A nanobody on an ankyrin repeat surface: reading an interface edit by edit

The surface at issue is a patch where helices of the target meet the loops beside them. Much of it is greasy, built from phenylalanine, leucine, isoleucine and methionine side chains, with acidic residues at its margins and a loop whose backbone is open to hydrogen bonding. The target is an ankyrin repeat domain-containing protein from Chryseobacterium; ankyrin repeats commonly serve as protein-binding modules. The binder is a nanobody, a single antibody domain that reaches its target mainly through three loops, CDR1 to CDR3. All structures and binding outcomes described here are computed by a prediction model, not measured in a laboratory.

Target sequence: MILFSCSDFGLRSHKKQNREQYPPQKLFEGIQLQAAQKIFDEDNSGLENMINTQPEIINQLSEKKGYTLFLYATMLENIKGMEVLLQKGADPNIITPDLLVLRFRRQ
Starting binder sequence: QVQLVETGGGLVQPGGSLRLSCTASGFTGNSNFMTWYRQAPGKQRELVAVINTLIDITNYTDSVRGRFTISRDNTKNMVYLQMNSLKPEDTAVYYCNVWRNKSWGQGTQVTVSS

Computed backbone of the complex, before any changes:
């Protein structure tokens, strides 16, 4: 039996923990690192400008950990960043192997 | 071909509650990512809440965090938005959507007024 519980406290705890454990340089490199930094800083106009300039990075998996920018915005609970990315064609169904492994272990 | 039907809106006093429902039909893929948006008069449509069942995550815009809860019933292919402690600034037409669908349903009007 899988027990599932989601609370507001748990969500806020995950955001703070994720920001501490996963600064952008841990997951991304190159141009994606700069965009990931905008997501971390909640600089939504800067993020939009970078995507407009280099749209190919929006759905790329990072070399370090196989993360997309959208997954990163999701982990940081940056909903305005998620909105920008969705408007520019981000695919929320692309997931990292790390999260996929955790999901399989839960089931 | 995707059809989105939003229901559950209405007129409610400040502090009241409403539960919105969304039925999505006519799509052939798995939609693990479902959203609620809202559009107040004279404003652009804004993302309010998301649910991603691949990774068991929900996210909310700051103005509704702690008051709104997005949830999904996988057995009924439905998504819900439970809205508590409603405020006049929550007055808007509410829309659901799924990823890759560029069409919108008619939405459901929520009006919070004394």
């Amino acid at each position: 039996m899988i027990l599932f519980s989601c609370s507001d406290f748990g969500l806020r705890s995950h955001k703070k923990q994720n920001r501490e454990q996963y600064p952008p340089q841990k997951l991304f490199e190159g141009i994606q690192l700069q965009a990931a930094q905008k997501i971390f800083d909640e600089d939504n106009s800067g993020l939009e400008n970078m995507i407009n300039t280099q749209p190919e990075i929006i759905n790329q998996l990072s070399e370090k950990k196989g993360y997309t920018l959208f997954l990163y915005a999701t982990m940081l609970e940056n909903i305005k960043g998620m909105e920008v990315l969705l408007q520019k064609g981000a695919d929320p169904n692309i997931i990292t192997p790390d999260l996929l492994v955790l999901r399989f272990r839960r089931q | 071909q995707v059809q989105l039907v939003e229901t559950g809106g209405g007129l409610v006093q400040p502090g009241g509650s409403l539960r919105l429902s969304c039925t999505a039909s006519g799509f052939t893929g798995n939609s693990n990512f479902m959203t609620w948006y809202r559009q107040a008069p004279g404003k652009q449509r804004e993302l309010v809440a998301v649910i991603n069942t691949l990774i068991d995550i929900t996210n909310y815009t700051d103005s509704v965090r702690g008051r709104f809860t997005i949830s999904r019933d996988n057995t009924k292919n439905m998504v819900y938005l439970q809205m508590n402690s409603l405020k006049p600034e929550d007055t808007a037409v509410y829309y659901c959507n799924v990823w890759r669908n560029k069409s919108w349903g008619q939405g459901t009007q929520v009006t919070v007024s004394s």

Residues are numbered sequentially along each chain, not by an antibody scheme. In the starting model, binder F33 in CDR1 sits against target F70, M82, L86 and P92. CDR2 supplies V50 against M82, L54 against N93, I55 against L99, D56 against F4, I57 against T74, and N59 against E77 and M82, while the N52 side chain hydrogen-bonds to the backbone of P92. In CDR3, W99 packs on A90, D91 and P92 and hydrogen-bonds to the backbone of A90. From the framework, L47 packs on I79 and E83, and R65 forms a salt bridge with E77.

Each variant below is built on the reference, the best design so far. Edits are carried forward only when the variant is predicted to bind better than the reference; otherwise they are dropped.

In comparison to the reference, the binder carrying L54I + D56Y shows a predicted loss of affinity for the target. Both edits fall in CDR2, where L54 packs on target N93 and D56 on F4. The model finds no reliable placement for the variant, so the new contacts cannot be read. One possible reason is bulk: tyrosine is much larger than the aspartate it replaces. The reference stands.

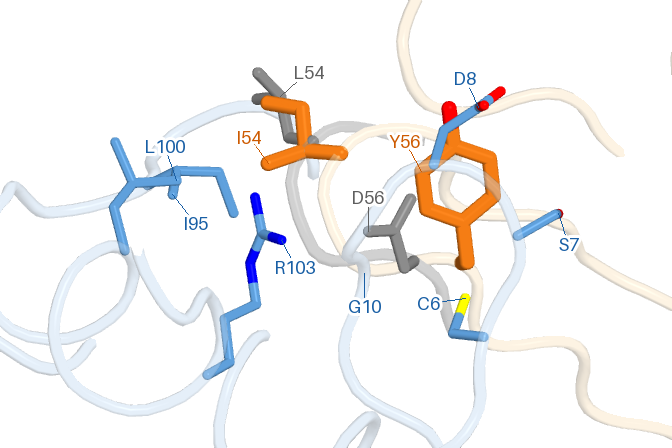
Binder edits L54I and D56Y, old side chains gray and new ones orange, near target residues I95, L100 and R103 in blue. In every panel, a dashed line is a polar contact in that particular model; some don't hold up in repeat predictions, and the text doesn't count them.

The predicted interaction between the target and the I57M + N59Y variant suffers badly. I57 lies against target T74, and N59 against E77 and M82. Neither replacement settles into a trustworthy position. Both new side chains are longer than the old, and crowding against this part of the helix is a plausible cause, though the two edits cannot be separated. Neither is kept.

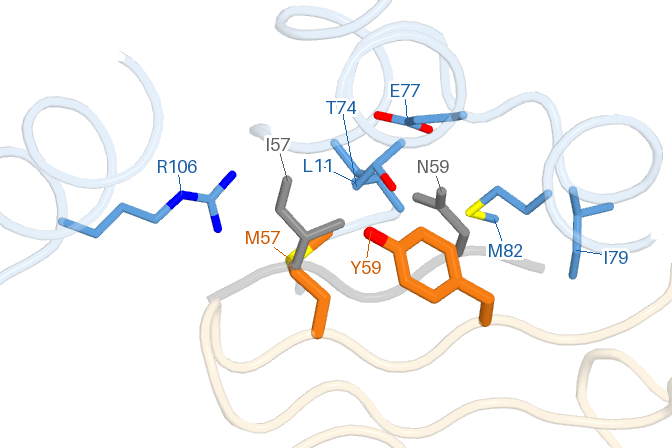
Binder edits I57M and N59Y near target residues T74, E77 and M82.

N32W + T53S, applied to this binder, yields a much looser binder of the target, by prediction. N32, in CDR1, only grazes target N93, and T53, in CDR2, has no lasting contact, so little existing contact is at stake. The variant's pose is too uncertain to interpret. The large tryptophan may be hard to accommodate beside N93, but the contacts do not prove it. The reference is unchanged.

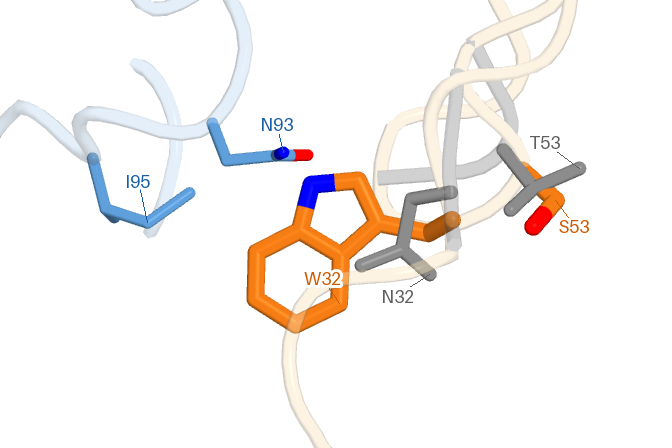
Binder edits N32W and T53S near target residues N93 and I95.

With T53P + I55L in place, binding to the target is predicted to be weaker than for the reference. T53 touches nothing steadily, while I55 packs on target L99. Leucine keeps the greasy character of isoleucine, so the more suspect edit may be proline, which restricts the backbone of the loop. With no dependable pose for the variant, that remains a guess. Both edits are dropped.

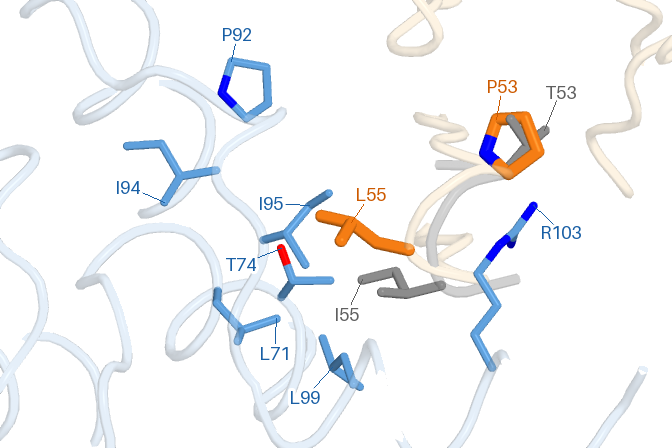
Binder edits T53P and I55L near target residues T74, I95 and L99.

In comparison to the reference, the binder carrying F33Y + T58R shows a large predicted loss of affinity for the target. F33 rests among target F70, M82, L86 and P92; T58 makes only slight contact with C6. The variant's contacts are unresolved. Tyrosine stays aromatic but brings a polar hydroxyl to a mostly greasy setting, which may be costly, and the added arginine may contribute too. The reference remains.

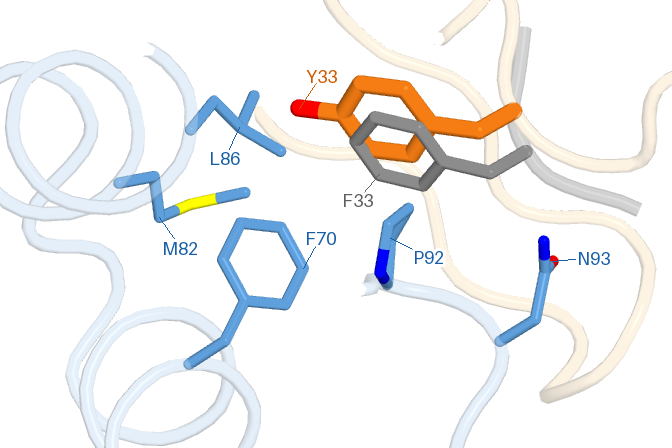
Binder edit F33Y near target residues F70, M82, L86 and P92.

The interaction between the target and the L54V + D56N variant is expected to suffer severely. It revisits the leucine that packs on target N93 and the aspartate that packs on F4. Valine is shorter than leucine and so may reach N93 less well, while asparagine removes the negative charge at 56. The model offers no secure pose to show which change matters. Neither goes forward.

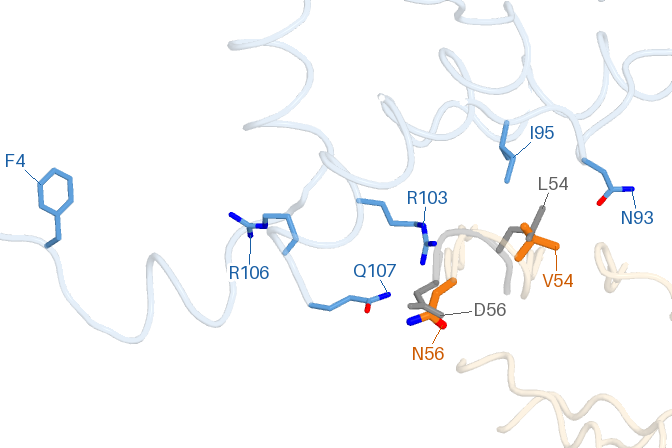
Binder edits L54V and D56N near target residues F4, N93 and I95.

L54N + N59K, applied to this binder, yields a far looser binder of the target in the predictions. L54 gives up a greasy side chain against N93 for a polar one. At 59, lysine places a positive charge near target E77, an attraction that looks promising on paper. It does not rescue the variant, whose pose is left undetermined; the lost greasy surface at 54 may be part of the reason. The reference holds.

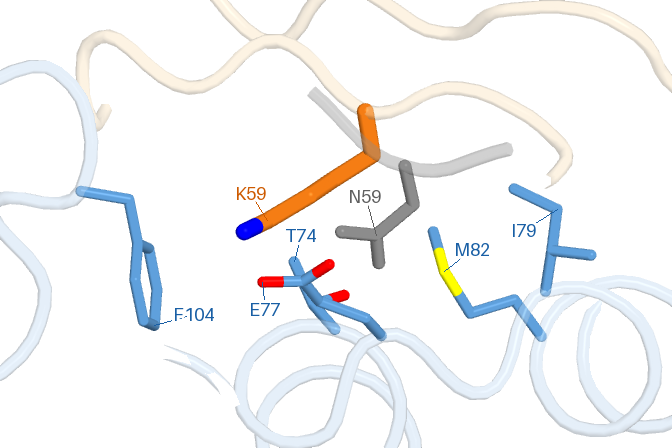
Binder edit N59K near target residues T74, E77 and M82.

With F33R + W99D in place, binding to the target is predicted to be far weaker than for the reference. Two aromatic side chains go at once: F33 from its greasy surroundings, and W99 from A90, D91 and P92, along with its hydrogen bond to the backbone of A90. The likely penalty is charge, with arginine meeting greasy residues and aspartate facing the like-charged D91. No firm variant pose tests this. Both edits are discarded.

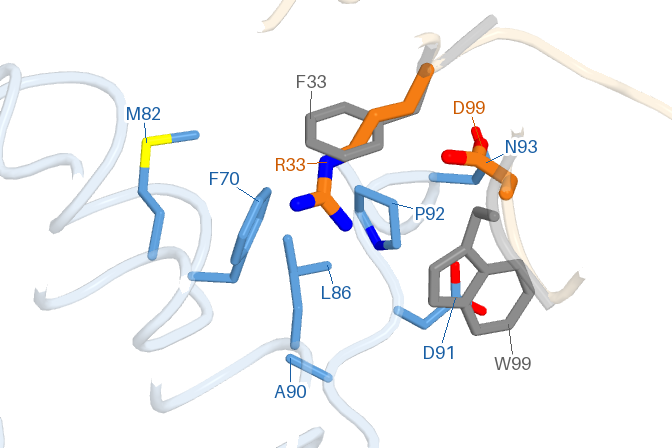
Binder edits F33R and W99D, laid onto the earlier design's pose, near target residues F70, M82, D91 and P92.

In comparison to the reference, the binder carrying F33L + L54I shows a large predicted loss of affinity for the target. Both replacements remain greasy, so polarity is not the issue. Leucine, however, lacks the flat aromatic ring that F33 presents to target F70, M82, L86 and P92, and this may matter. Isoleucine at 54 is altered in shape as well, and the contacts of both are unclear. The reference stays in place.

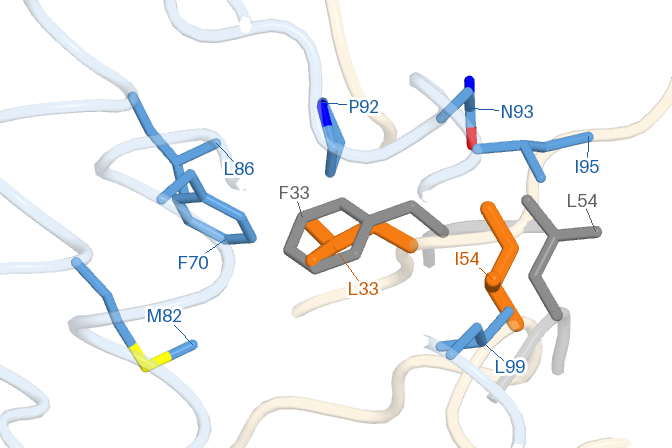
Binder edits F33L and L54I near target residues F70, L86, P92 and N93.

The predicted interaction between the target and the F33N + L54M variant suffers heavily. Asparagine is small and polar where F33 packs on F70, M82, L86 and P92, a poor chemical match for that setting. Methionine keeps position 54 greasy beside N93, but is more flexible than leucine. The new arrangement is not modelled with confidence, so the blame cannot be divided. Neither edit is adopted.

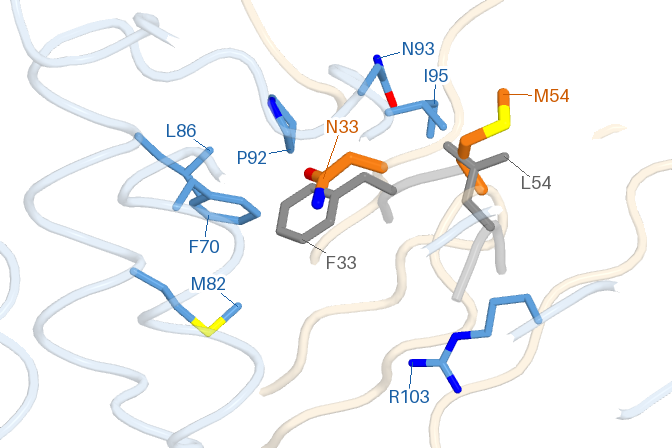
Binder edits F33N and L54M near target residues F70, M82, P92 and N93.

F33I + V50D, applied to this binder, yields a much looser binder of the target, as modelled. Isoleucine removes the aromatic ring at 33, and aspartate puts a negative charge where V50 had packed on target M82. A charge beside a greasy methionine is an unfavorable pairing and a reasonable suspect. The variant's own contacts remain unknown. The reference does not change.

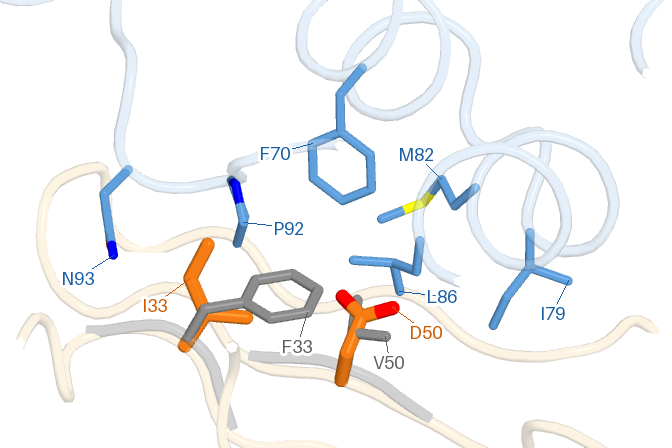
Binder edits F33I and V50D, laid onto the earlier design's pose, near target residues F70, M82, L86 and P92.

With I57T + K102E in place, binding to the target is predicted to be stronger than for the reference. T57 still packs on target T74, and the N59 side chain now hydrogen-bonds to the backbone of T74. In exchange, F33 no longer reaches M82 and N59 no longer packs on E77. The smaller, more polar threonine may suit T74 better; residue 102 touches nothing steadily before or after, so its share is unknown. Both edits are carried forward.

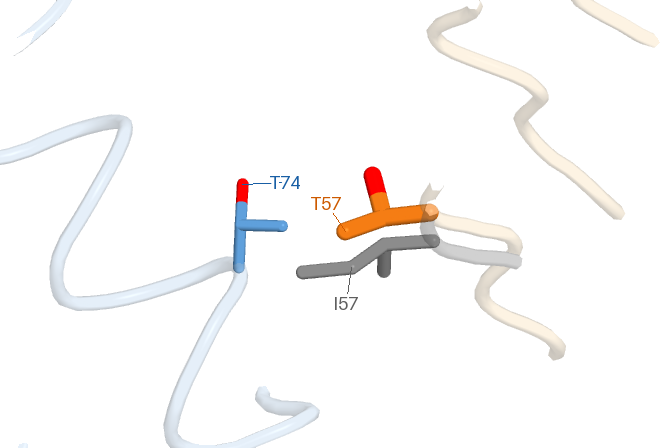
Binder edit I57T near target residue T74.

In comparison to the reference, the binder carrying V50T + L54F shows a predicted loss of affinity for the target. T50 keeps its packing on M82. L54 had packed on N93 and I95, with its backbone hydrogen-bonded to R103; F54 instead packs on I95 and L100. T57 also loses T74. The bulk of phenylalanine may displace the loop, which would fit these losses. The reference keeps V50 and L54.

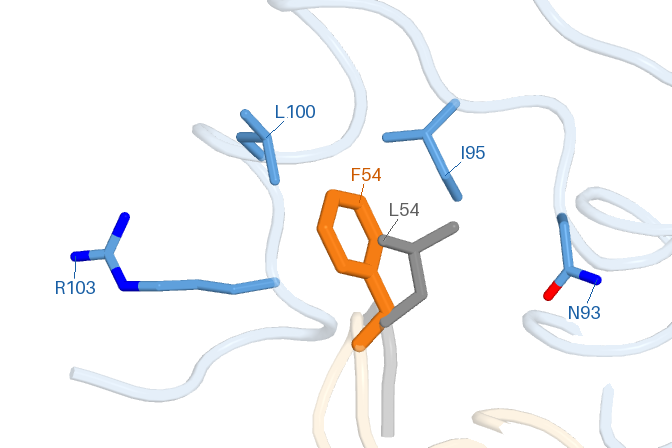
Binder edit L54F near target residues N93, I95, L100 and R103.

The interaction between the target and the I55Q + N59M variant is predicted to suffer greatly. In the present reference, I55 packs on target I95, and N59 packs on M82 while hydrogen-bonding to the backbone of T74. Glutamine is polar where a greasy contact existed, and methionine's side chain cannot replace asparagine's hydrogen bond. Those losses offer a sensible explanation, although the variant's pose is unresolved. Both edits are set aside.

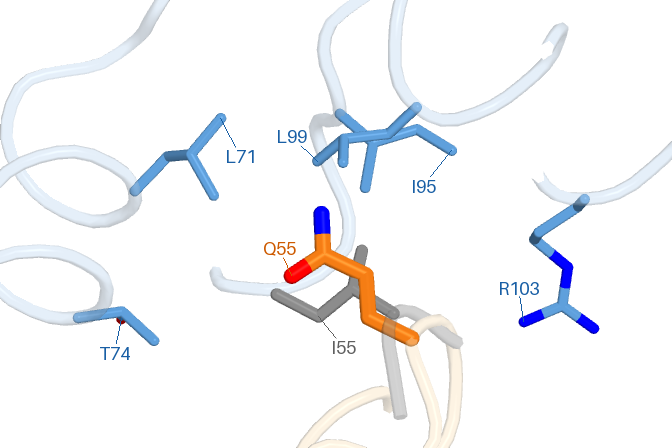
Binder edit I55Q, laid onto the earlier design's pose, near target residues L71, I95 and L99.

F33N + T57S, applied to this binder, yields a far looser binder of the target, according to the model. Here the contacts are visible: N33 keeps P92 but loses F70 and L86, and S57 retains only a faint touch on T74. Both new side chains are smaller and less greasy than the old, which plausibly accounts for the shrunken contact. The reference retains F33 and T57.

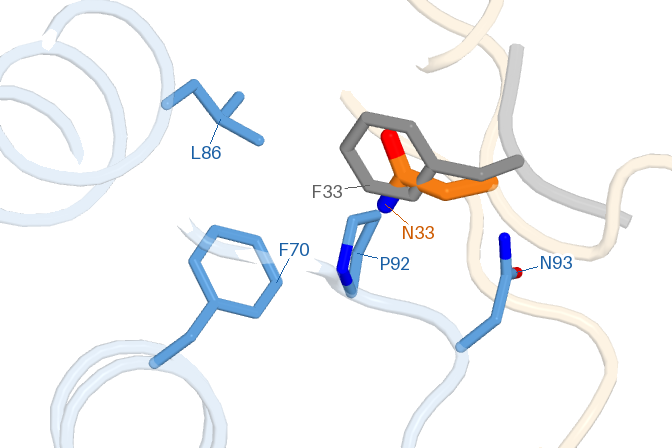
Binder edit F33N near target residues F70, L86 and P92.

With T53A + R100K in place, binding to the target is predicted to be stronger than for the reference. The contacts do not explain why. T53 only brushes target R103, and A53 makes no steady contact; residue 100, in CDR3, has none as arginine or as lysine. Any benefit may be indirect, and it cannot be assigned to either edit. Both join I57T + K102E in the new reference.

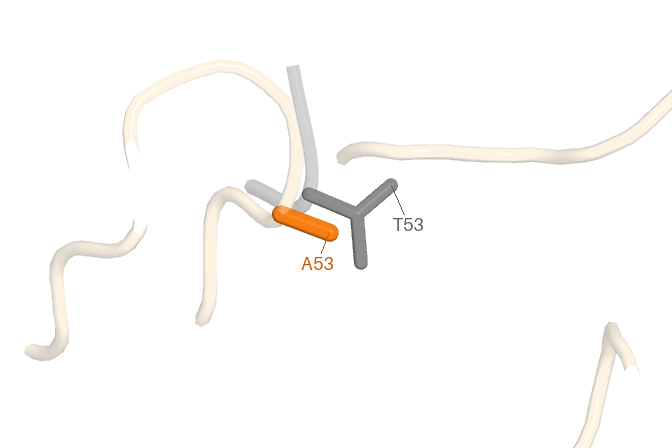
Binder edit T53A, with no target residue close enough to be drawn.

In comparison to the reference, the binder carrying N52S + I55A shows a large predicted loss of affinity for the target. The N52 side chain hydrogen-bonds to the backbone of P92, and I55 packs on I95. Serine is shorter and may not span the same distance; alanine offers far less greasy surface. The model gives no dependable view of the variant. The reference is retained.

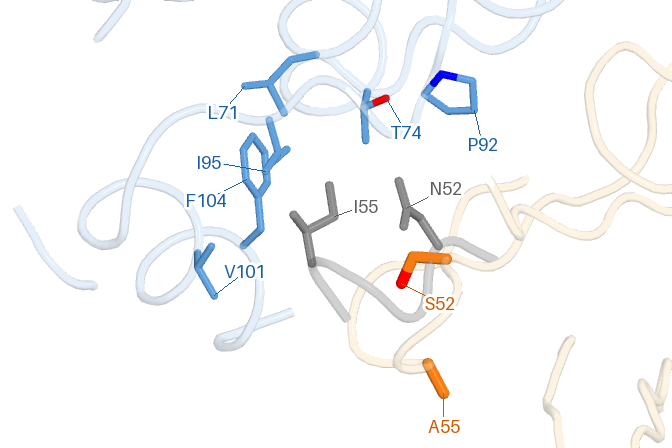
Binder edits N52S and I55A, laid onto the earlier design's pose, near target residues T74, P92 and I95.

The predicted interaction between the target and the N52Y + D56G variant suffers. Y52 keeps the hydrogen bond to the backbone of P92 and adds packing on F70, T74 and P92, yet T57 loses its packing on T74 and N59 its hydrogen bond there. The larger tyrosine may crowd out these neighbors. G56 merely grazes F4. The edits are not kept.

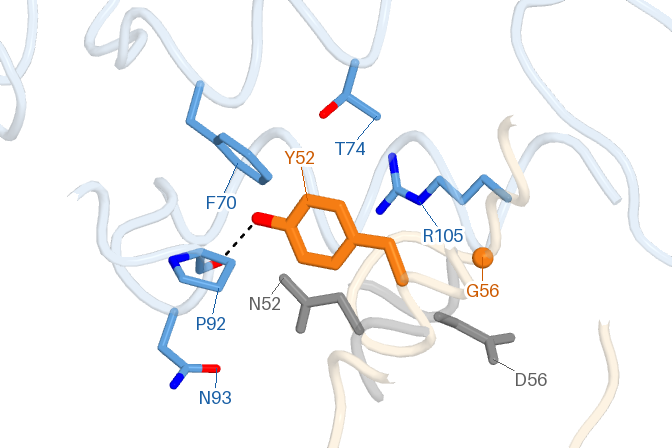
Binder edits N52Y and D56G near target residues F70, T74 and P92.

The best design overall therefore carries T53A + I57T + R100K + K102E. It is predicted to bind far better than the starting binder, with moderate confidence in its modelled interface.

Final binder sequence: QVQLVETGGGLVQPGGSLRLSCTASGFTGNSNFMTWYRQAPGKQRELVAVINALIDTTNYTDSVRGRFTISRDNTKNMVYLQMNSLKPEDTAVYYCNVWKNESWGQGTQVTVSS

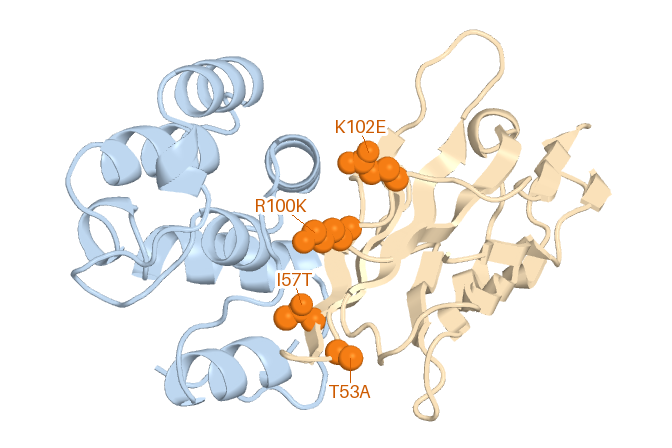
The whole final complex, target pale blue and binder pale orange, with the side chains changed from the start shown as orange spheres.

What this target wants, as far as the predictions favor anything, is a greasy, well-fitted core with a few precise polar contacts. Every variant combines two edits, so these lessons concern positions more securely than single substitutions. Position 33 favors phenylalanine against F70, L86 and P92: tyrosine, leucine, isoleucine, asparagine and arginine all appear only in much weaker variants. Position 54 favors leucine beside N93 and I95, and position 55 isoleucine against I95; no replacement tried at either accompanies a gain. Valine at 50 suits M82, and threonine there keeps the contact, though in a weaker variant.

Among the polar positions, the predictions favor asparagine at 52, for the backbone of P92, and at 59, for the backbone of T74. Threonine at 57 is compact enough for T74, whereas methionine and serine there come with losses. W99 is best left as an aromatic that also hydrogen-bonds to the backbone of A90; its one tested replacement, aspartate, fails alongside F33R. L47, against I79 and E83, is untested but present throughout. The cautions are to avoid charge in the greasy core, to avoid bulk near T74, and to judge a new contact by what its neighbors lose. The gains that accompany edits at 53, 100 and 102 remain unexplained by direct contacts, and are better treated as observations than as rules.